Nanobody variants against a Helicobacter rhodanese domain-containing protein

The target is a rhodanese domain-containing protein from Helicobacter: MQLKGKNNLSLATPIYATDLDESFCIIDMRYPEDYEICHIHNSHQLNNPYDIYALAKKHPDKKCVLVCYSGHMASILGTELVQEGLENIYFYDDEFATLENANIQLITK

The starting nanobody, numbered sequentially rather than by an antibody scheme: QLQLVESGGGLVQAGGSMRLSCAASRNVNFLWMGWHRQAPGKQRELVAKINLFRTNYADSVKGRFTISRDNTKNTVYLQMNSLKVEDTAVYYCAANVYLTLETYWGQGTQVTVSS

Predicted starting complex, target first:
């Protein structure tokens, strides 16, 4: 299997601001405090890796997109999840702040 | 601060067995825990590690070494069987904390395998 990504390398498929869609299963790995301040509309705040695995496995028909602060932790967990056999794993390969450039709704406090 | 406390090293005859232990001072989620070793004049190399979902071994130790984890005690073990003189090294426990990605190292324990 080949590593992919512009900013961070992963076995999971990188995704960028122009490709994001609110219909995806979006998993925000950041701390709850930061999620409360600002997050993607309808995203799931989860940082426990086993809970993330379970959620992604539950929705095999959706792109499950890992989002973190910089893409780094998402790229690492993305590799772990692909190695566990999940085929629907994506990661946002950029800084969280760049989501303001995406065609998605951000919920702010 | 997180501390890793190693035990179990020492002198052993070739063909023998030895078990290393590494206890973490706090109960935190680890991305991985494992063992590296450094022989005199050589680079530090991965021996074995437990990730979130699986284990990995260096080719030189597969079938002879077993890594295991006791999450109730925040402890990782390295069972070393069929030891060879080439296994002589300082063995370091290492762990990477999940989400912070901070890496911690133990101070090392000497394993010496005599023929």
């Amino acid at each position: 299997m080949q590593l992919k990504g512009k900013n961070n390398l992963s076995l999971a498929t990188p995704i960028y601001a122009t490709d994001l869609d609110e219909s995806f299963c979006i998993i925000d790995m950041r701390y709850p405090e930061d999620y409360e301040i600002c997050h993607i509309h309808n995203s799931h705040q989860l940082n426990n890796p086993y809970d993330i695995y379970a959620l992604a496995k539950k929705h095999p028909d959706k792109k499950c997109v890992l989002v973190c602060y910089s893409g780094h932790m998402a790229s690492i967990l993305g590799t772990e999840l692909v190695q566990e056999g999940l085929e629907n794993i994506y990661f946002y390969d950029d800084e969280f702040a760049t989501l303001e450039n995406a065609n998605i709704q951000l919920i702010t406090k | 601060q997180l501390q890793l406390v190693e035990s179990g090293g020492g002198l052993v005859q070739a063909g023998g067995s030895m078990r290393l232990s590494c206890a973490a001072s706090r109960n935190v989620n680890f991305l991985w825990m494992g063992w590296h070793r450094q022989a005199p004049g050589k680079q530090r190399e991965l021996v074995a590690k437990i990730n979130l979902f699986r284990t990995n071994y260096a080719d030189s130790v597969k079938g002879r070494f077993t890594i295991s984890r006791d999450n109730t005690k925040n402890t990782v073990y390295l069972q070393m069987n069929s030891l060879k003189v080439e296994d002589t090294a300082v063995y370091y426990c290492a762990a990477n904390v999940y989400l912070t990605l901070e890496t911690y190292w133990g101070q090392g324990t000497q394993v010496t395998v005599s023929s």

All structures and binding outcomes here are predictions from computer-built interfaces, not measurements.

Problem: In the binder's CDR3 loop, Leu99 rests against target Tyr31 and Asn47. Is the predicted effect of Leu99Ile on affinity positive, negative or null?

Solution: Negative, so the starting design remains the incumbent, the best so far. The variant has no reliable pose. Isoleucine branches right beside the backbone, which may fit this loop poorly.

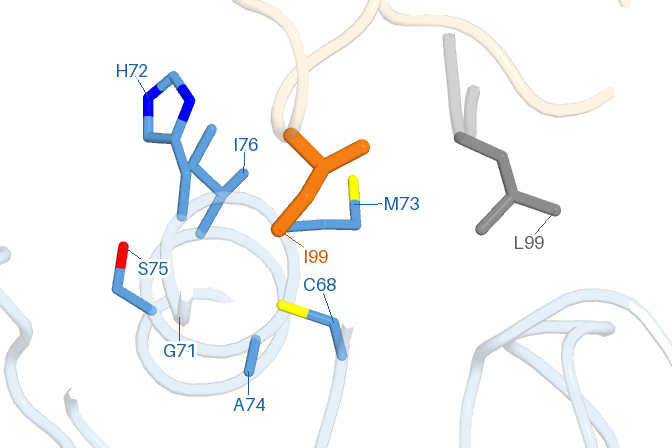
Leu99Ile laid onto the earlier pose near target His72, Met73 and Ile76, with the old side chain gray, the new one orange and target residues blue. Each close-up shows one of several predicted models, with close polar atoms joined by dashes; a bond that most other predictions lack is treated as absent in the text.

Problem: In CDR2, binder Phe53 touches target Tyr50, Tyr53, Glu80, Leu81 and Glu84. Is the Phe53Tyr variant a stronger binder?

Solution: No, it is predicted to be far weaker and cannot be placed with confidence. The added hydroxyl may be hard to accommodate where the ring meets the target's helices.

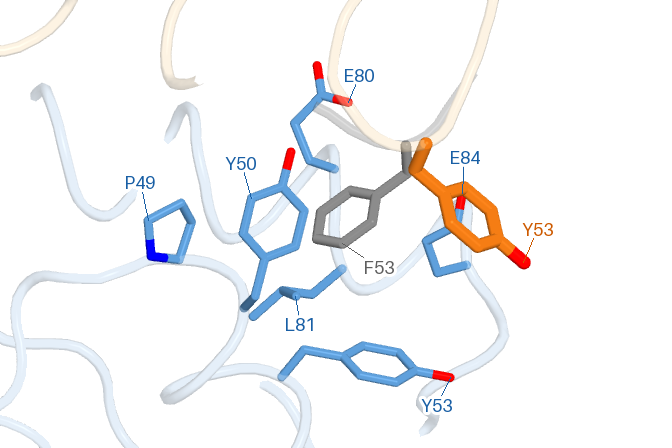
Phe53Tyr laid onto the earlier pose, with target Tyr50, Tyr53 and Glu84.

Problem: Binder Tyr98, in CDR3, lies against target Pro49 and Met73. Does Tyr98Thr make the nanobody bind better?

Solution: No, predicted binding is much worse, and no dependable pose emerges. Threonine is probably too short and polar to cover this hydrophobic patch.

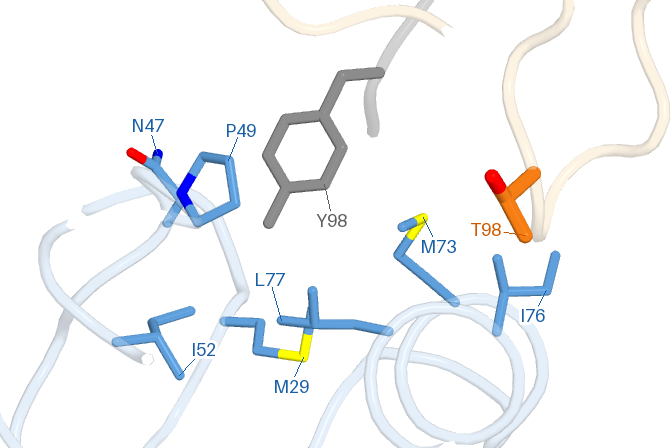
Tyr98Thr laid onto the earlier pose, with target Pro49, Met73 and Leu77.

Problem: Binder Leu52, in CDR2, touches target Pro49 and Tyr50, and its backbone hydrogen-bonds to that tyrosine. Can I order Leu52Met without worrying about losing binding?

Solution: No, binding is expected to drop sharply, and the pose is uncertain. Methionine is also hydrophobic, but its longer, flexible chain may not reproduce leucine's fit.

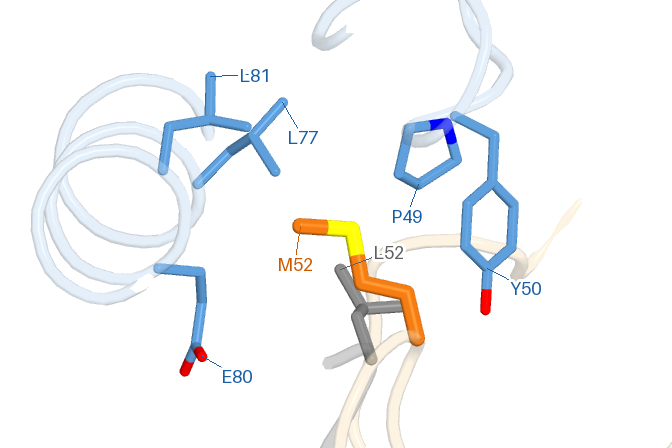
Leu52Met with target Pro49, Tyr50 and Leu81.

Problem: Binder Leu99 contacts the target's loop residues Tyr31 and Asn47. Suppose someone swaps in Leu99Arg. Would that be an upgrade for binding?

Solution: Yes, a predicted upgrade, and this variant becomes the incumbent. Arg99 hydrogen-bonds to the backbone of target Met29. Binder Asn29, Leu31 and Leu52 gain contacts with target Pro49, Glu80 and Glu84 respectively, while binder Phe53 leaves target Glu80 and Leu81. The target's loops may prefer a polar-tipped side chain to pure hydrocarbon.

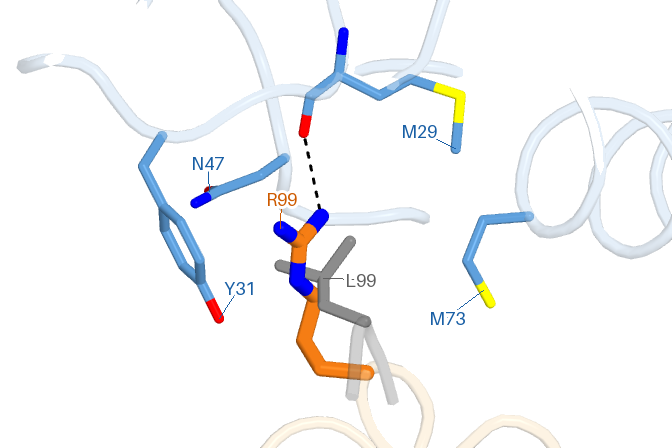
Leu99Arg with target Met29, Tyr31 and Asn47.

Problem: Binder Phe53 now touches target Tyr50, Tyr53 and Glu84, with a backbone hydrogen bond to the glutamate. Is the effect of Phe53Met on affinity positive, negative or null?

Solution: Negative, by prediction. The nanobody adopts a different pose, in which Met53 makes no consistent contact with the target. A flexible hydrophobic chain here may favor another, poorer arrangement.

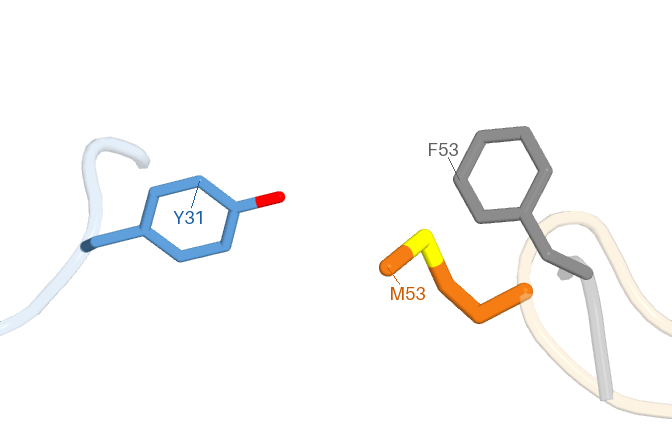
Phe53Met with target Tyr31, the old binder laid onto the new pose.

Problem: Phe53Asn puts a small amide in place of the binder ring beside target Tyr50, Tyr53 and Glu84. Is this variant a stronger binder?

Solution: No, it is predicted to bind about as well, and the incumbent stays. Asn53 loses the ring's packing but keeps the backbone hydrogen bond to target Glu84, suggesting that backbone placement matters more here than aromatic contact.

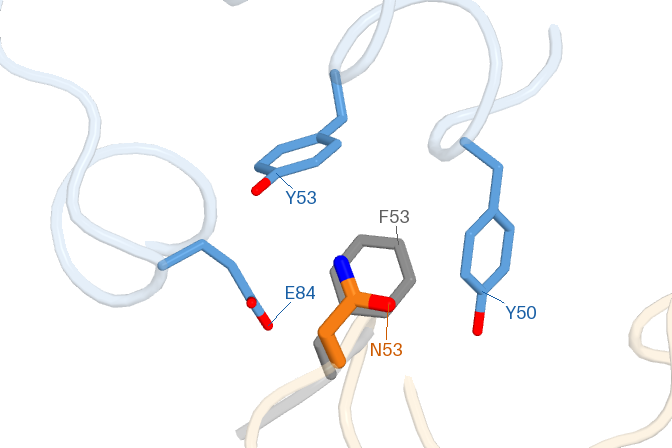
Phe53Asn with target Tyr50, Tyr53 and Glu84.

Problem: Binder Asn51, in CDR2, hydrogen-bonds to target Glu80. Does Asn51Val improve binding?

Solution: Yes, computed binding goes up, and the edit joins Leu99Arg in the incumbent. Val51 trades the hydrogen bond for packing against target Glu80, which also gains contact with binder Leu52 and loses it with binder Leu31. A compact nonpolar residue may seat CDR2 better against the helix.

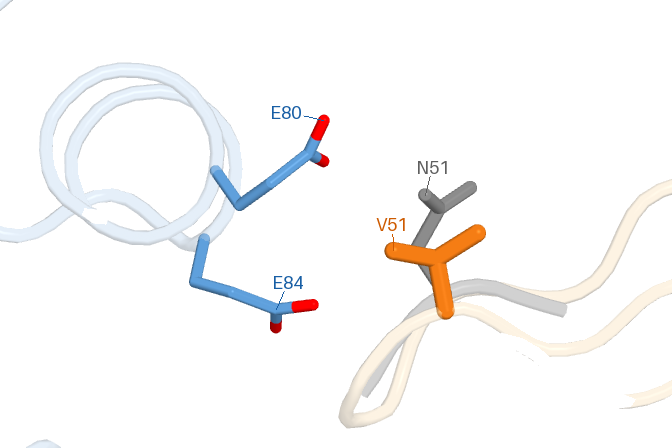
Asn51Val with target Glu80 and Glu84.

Problem: Binder Leu52 now sits among target Pro49, Tyr50, Glu80 and Glu84. Can I order Leu52Ile without losing binding?

Solution: No, binding is predicted to fall. Ile52 keeps the backbone hydrogen bond and most of the packing but loses target Glu80, and binder Asn29 comes off target Pro49. Moving the branch toward the backbone seems to spoil a close fit.

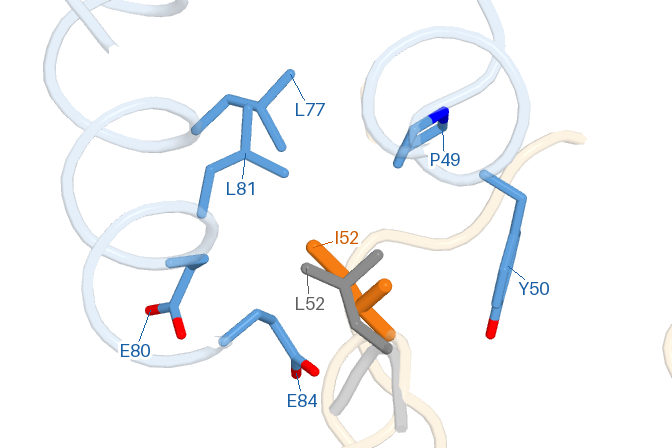
Leu52Ile with target Pro49, Tyr50, Glu80 and Glu84.

Problem: Binder Arg99 hydrogen-bonds to the target's Met29 backbone and leans on its Tyr31. Would swapping in Arg99Gln be an upgrade?

Solution: No, the prediction is more of a wash, so arginine stays. Gln99 keeps both interactions, while target Asn47 gains a hydrogen bond with binder Asn29 and contact with binder Tyr98. The positive charge appears dispensable.

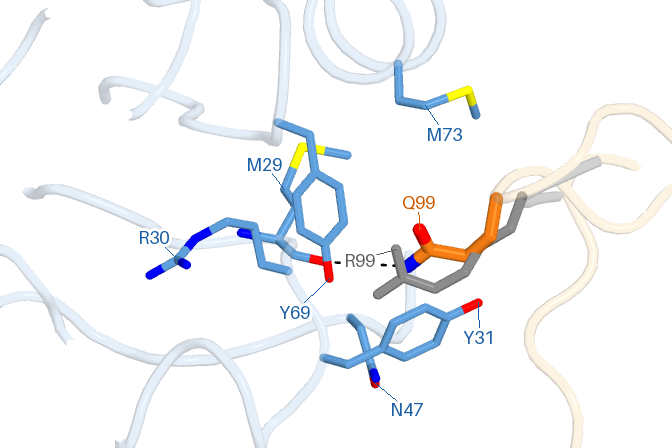
Arg99Gln with target Met29, Tyr31 and Asn47.

Problem: Leu52Ser puts a small polar side chain where the binder meets target Pro49, Tyr50, Glu80 and Glu84. Is its effect on affinity positive, negative or null?

Solution: The predicted effect is strongly negative, with no trustworthy pose. Serine probably leaves bare the nonpolar surface that leucine covers.

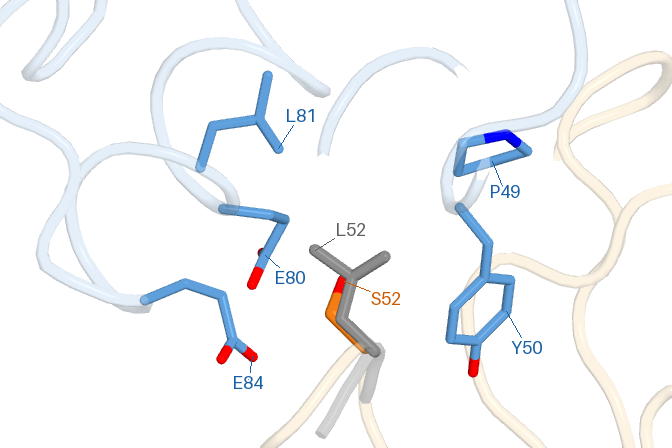
Leu52Ser laid onto the earlier pose, with target Pro49, Tyr50 and Glu80.

Problem: Arg99Glu reverses the charge of the binder residue touching target Met29 and Tyr31. Is this variant a stronger binder?

Solution: No, modelled binding is about the same, and the incumbent stands. Glu99 only grazes target Tyr31, Asn47 and Met73. The contacts do not explain this tolerance, but it suggests that the hydrogen bond to target Met29 is optional.

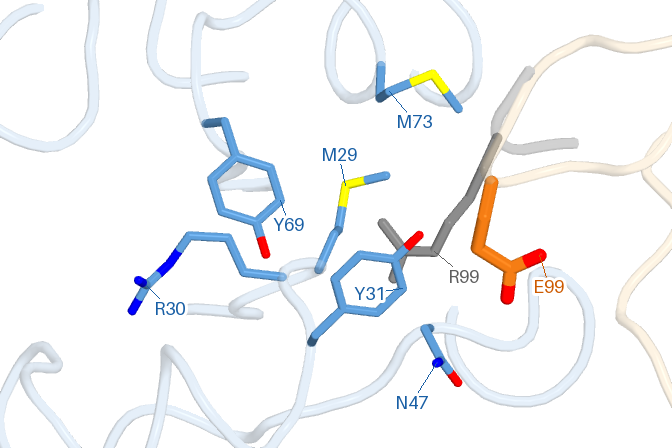
Arg99Glu with target Met29, Tyr31, Asn47 and Met73.

Problem: Binder Tyr98 now covers target Pro49, Met73 and Leu77. Does Tyr98Leu make the nanobody bind better?

Solution: Yes, predicted binding rises, and the incumbent takes on this edit too. Leu98 covers the same residues. Binder Asn29 gains packing and a hydrogen bond with target Asn47, while binder Leu101 loses target Met73. Leucine may fill the hydrophobic patch with less bulk, letting CDR1 settle closer.

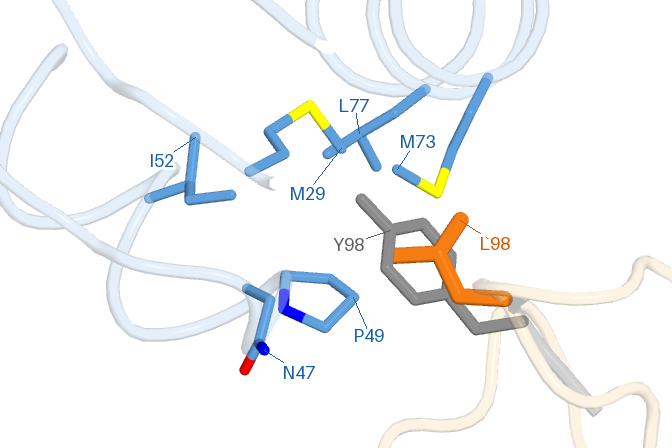
Tyr98Leu with target Pro49, Met73 and Leu77.

Problem: Binder Asn29, in CDR1, hydrogen-bonds to target Asn47 and Asn48 and touches target Pro49. Can I order Asn29Ala without worrying about binding?

Solution: Yes, binding is expected to hold steady, though the edit is not carried forward. Ala29 merely brushes those residues. The lost hydrogen bonds may be worth little more than the ones these groups can make with water.

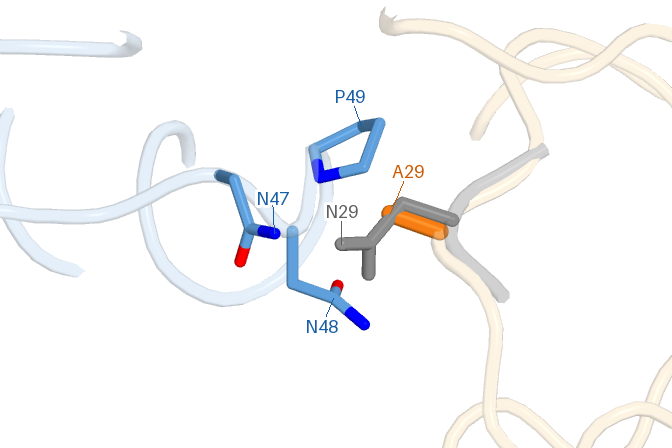
Asn29Ala with target Asn47, Asn48 and Pro49.

Problem: Binder Leu52 now contacts target Pro49, Tyr50, Glu80, Leu81 and Glu84. Suppose someone swaps in Leu52Asn. Would that be an upgrade?

Solution: No, it is a large predicted downgrade, without a convincing pose. Asparagine roughly shares leucine's shape, so the likely cost is burying a polar amide against nonpolar surface.

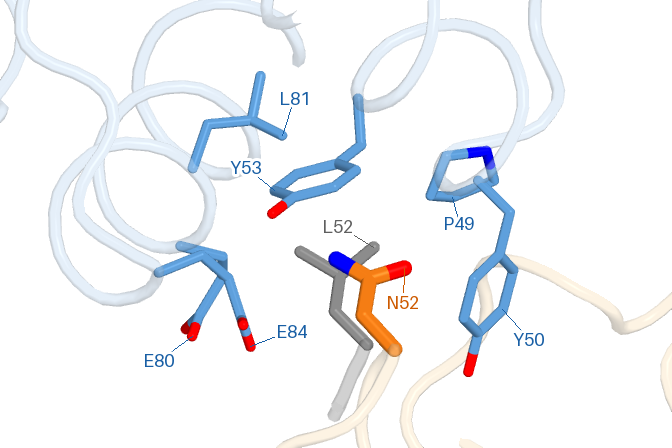
Leu52Asn laid onto the earlier pose, with target Pro49, Tyr50 and Leu81.

Problem: Binder Arg99 still reaches the target's Met29 backbone and Tyr31. Is the effect of Arg99Tyr on affinity positive, negative or null?

Solution: About null, as computed, so arginine remains. Tyr99 hydrogen-bonds to target Asn47 and the backbones of target Met29 and Arg30, and packs against target Met29, Tyr31, Asn47 and Met73. Binder Leu98 loses target Leu77, which may offset the richer contacts.

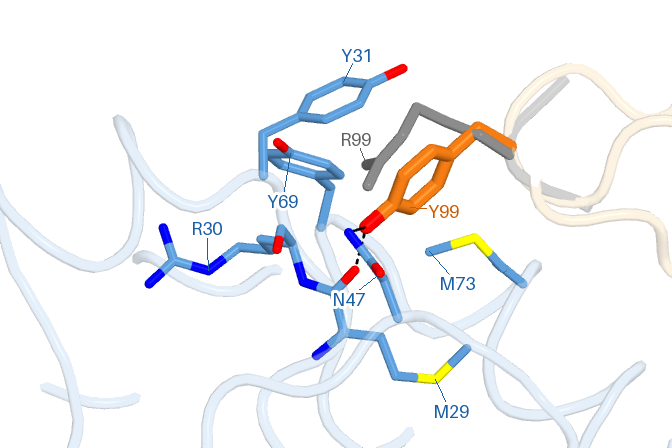
Arg99Tyr with target Met29, Arg30, Tyr31 and Asn47.

Problem: Binder Val51 rests against target Glu80. Is the Val51Leu variant a stronger binder?

Solution: No, it is predicted to be much weaker. Leu51 still touches target Glu80, and its backbone hydrogen-bonds to target Tyr50, but binder Asn29 and Leu98 lose packing with target Asn47 and Leu77 respectively. The extra bulk may shift the neighboring loops, though these small changes hardly explain so large a drop.

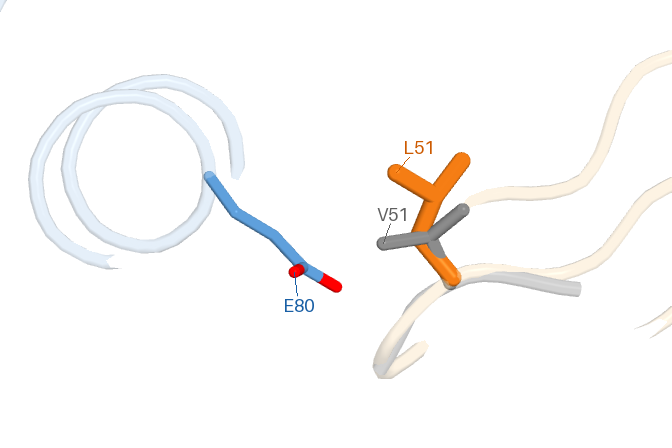
Val51Leu with target Glu80.

The best design overall carries Asn51Val, Tyr98Leu and Leu99Arg, has a confidently modelled interface, and is predicted to bind far better than the start: QLQLVESGGGLVQAGGSMRLSCAASRNVNFLWMGWHRQAPGKQRELVAKIVLFRTNYADSVKGRFTISRDNTKNTVYLQMNSLKVEDTAVYYCAANVLRTLETYWGQGTQVTVSS

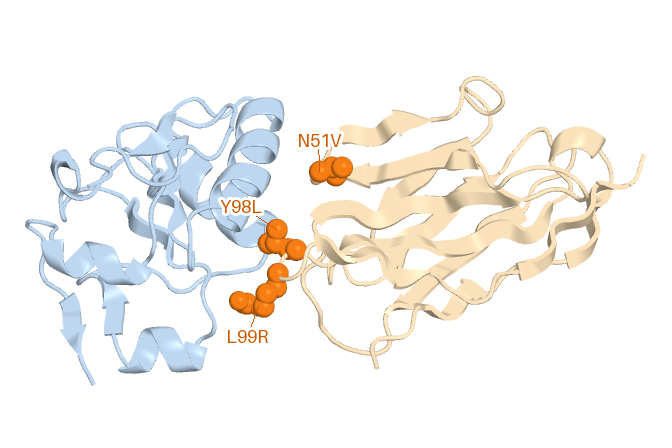
The final complex, with the target pale blue, the binder pale orange and the side chains that differ from the start as orange spheres.

For this target, the predictions favor closely fitted hydrophobic side chains against the helices. Binder position 52 wants leucine beside target Pro49 and Tyr50, as every replacement tried does worse. Position 51 favors compact valine over asparagine or leucine, and position 98 favors leucine on the patch formed by target Pro49, Met73 and Leu77.

Other binder positions allow more choice. At 99, arginine, glutamine, glutamate and tyrosine fare alike, suggesting that a polar tip matters more than charge. Position 53 accepts phenylalanine or asparagine, both keeping the backbone hydrogen bond to target Glu84, and position 29 tolerates alanine.

The modelled interface also includes salt bridges from binder Arg54 to target Glu80 and Glu84, a hydrogen bond from binder framework Arg69 to target Tyr50, and binder Leu101 against target His72 and Ile76, though no variant tests these. In the binder, the predictions argue against polar or differently shaped residues at 52, leucine at 51, threonine at 98, tyrosine or methionine at 53, and leucine or isoleucine at 99.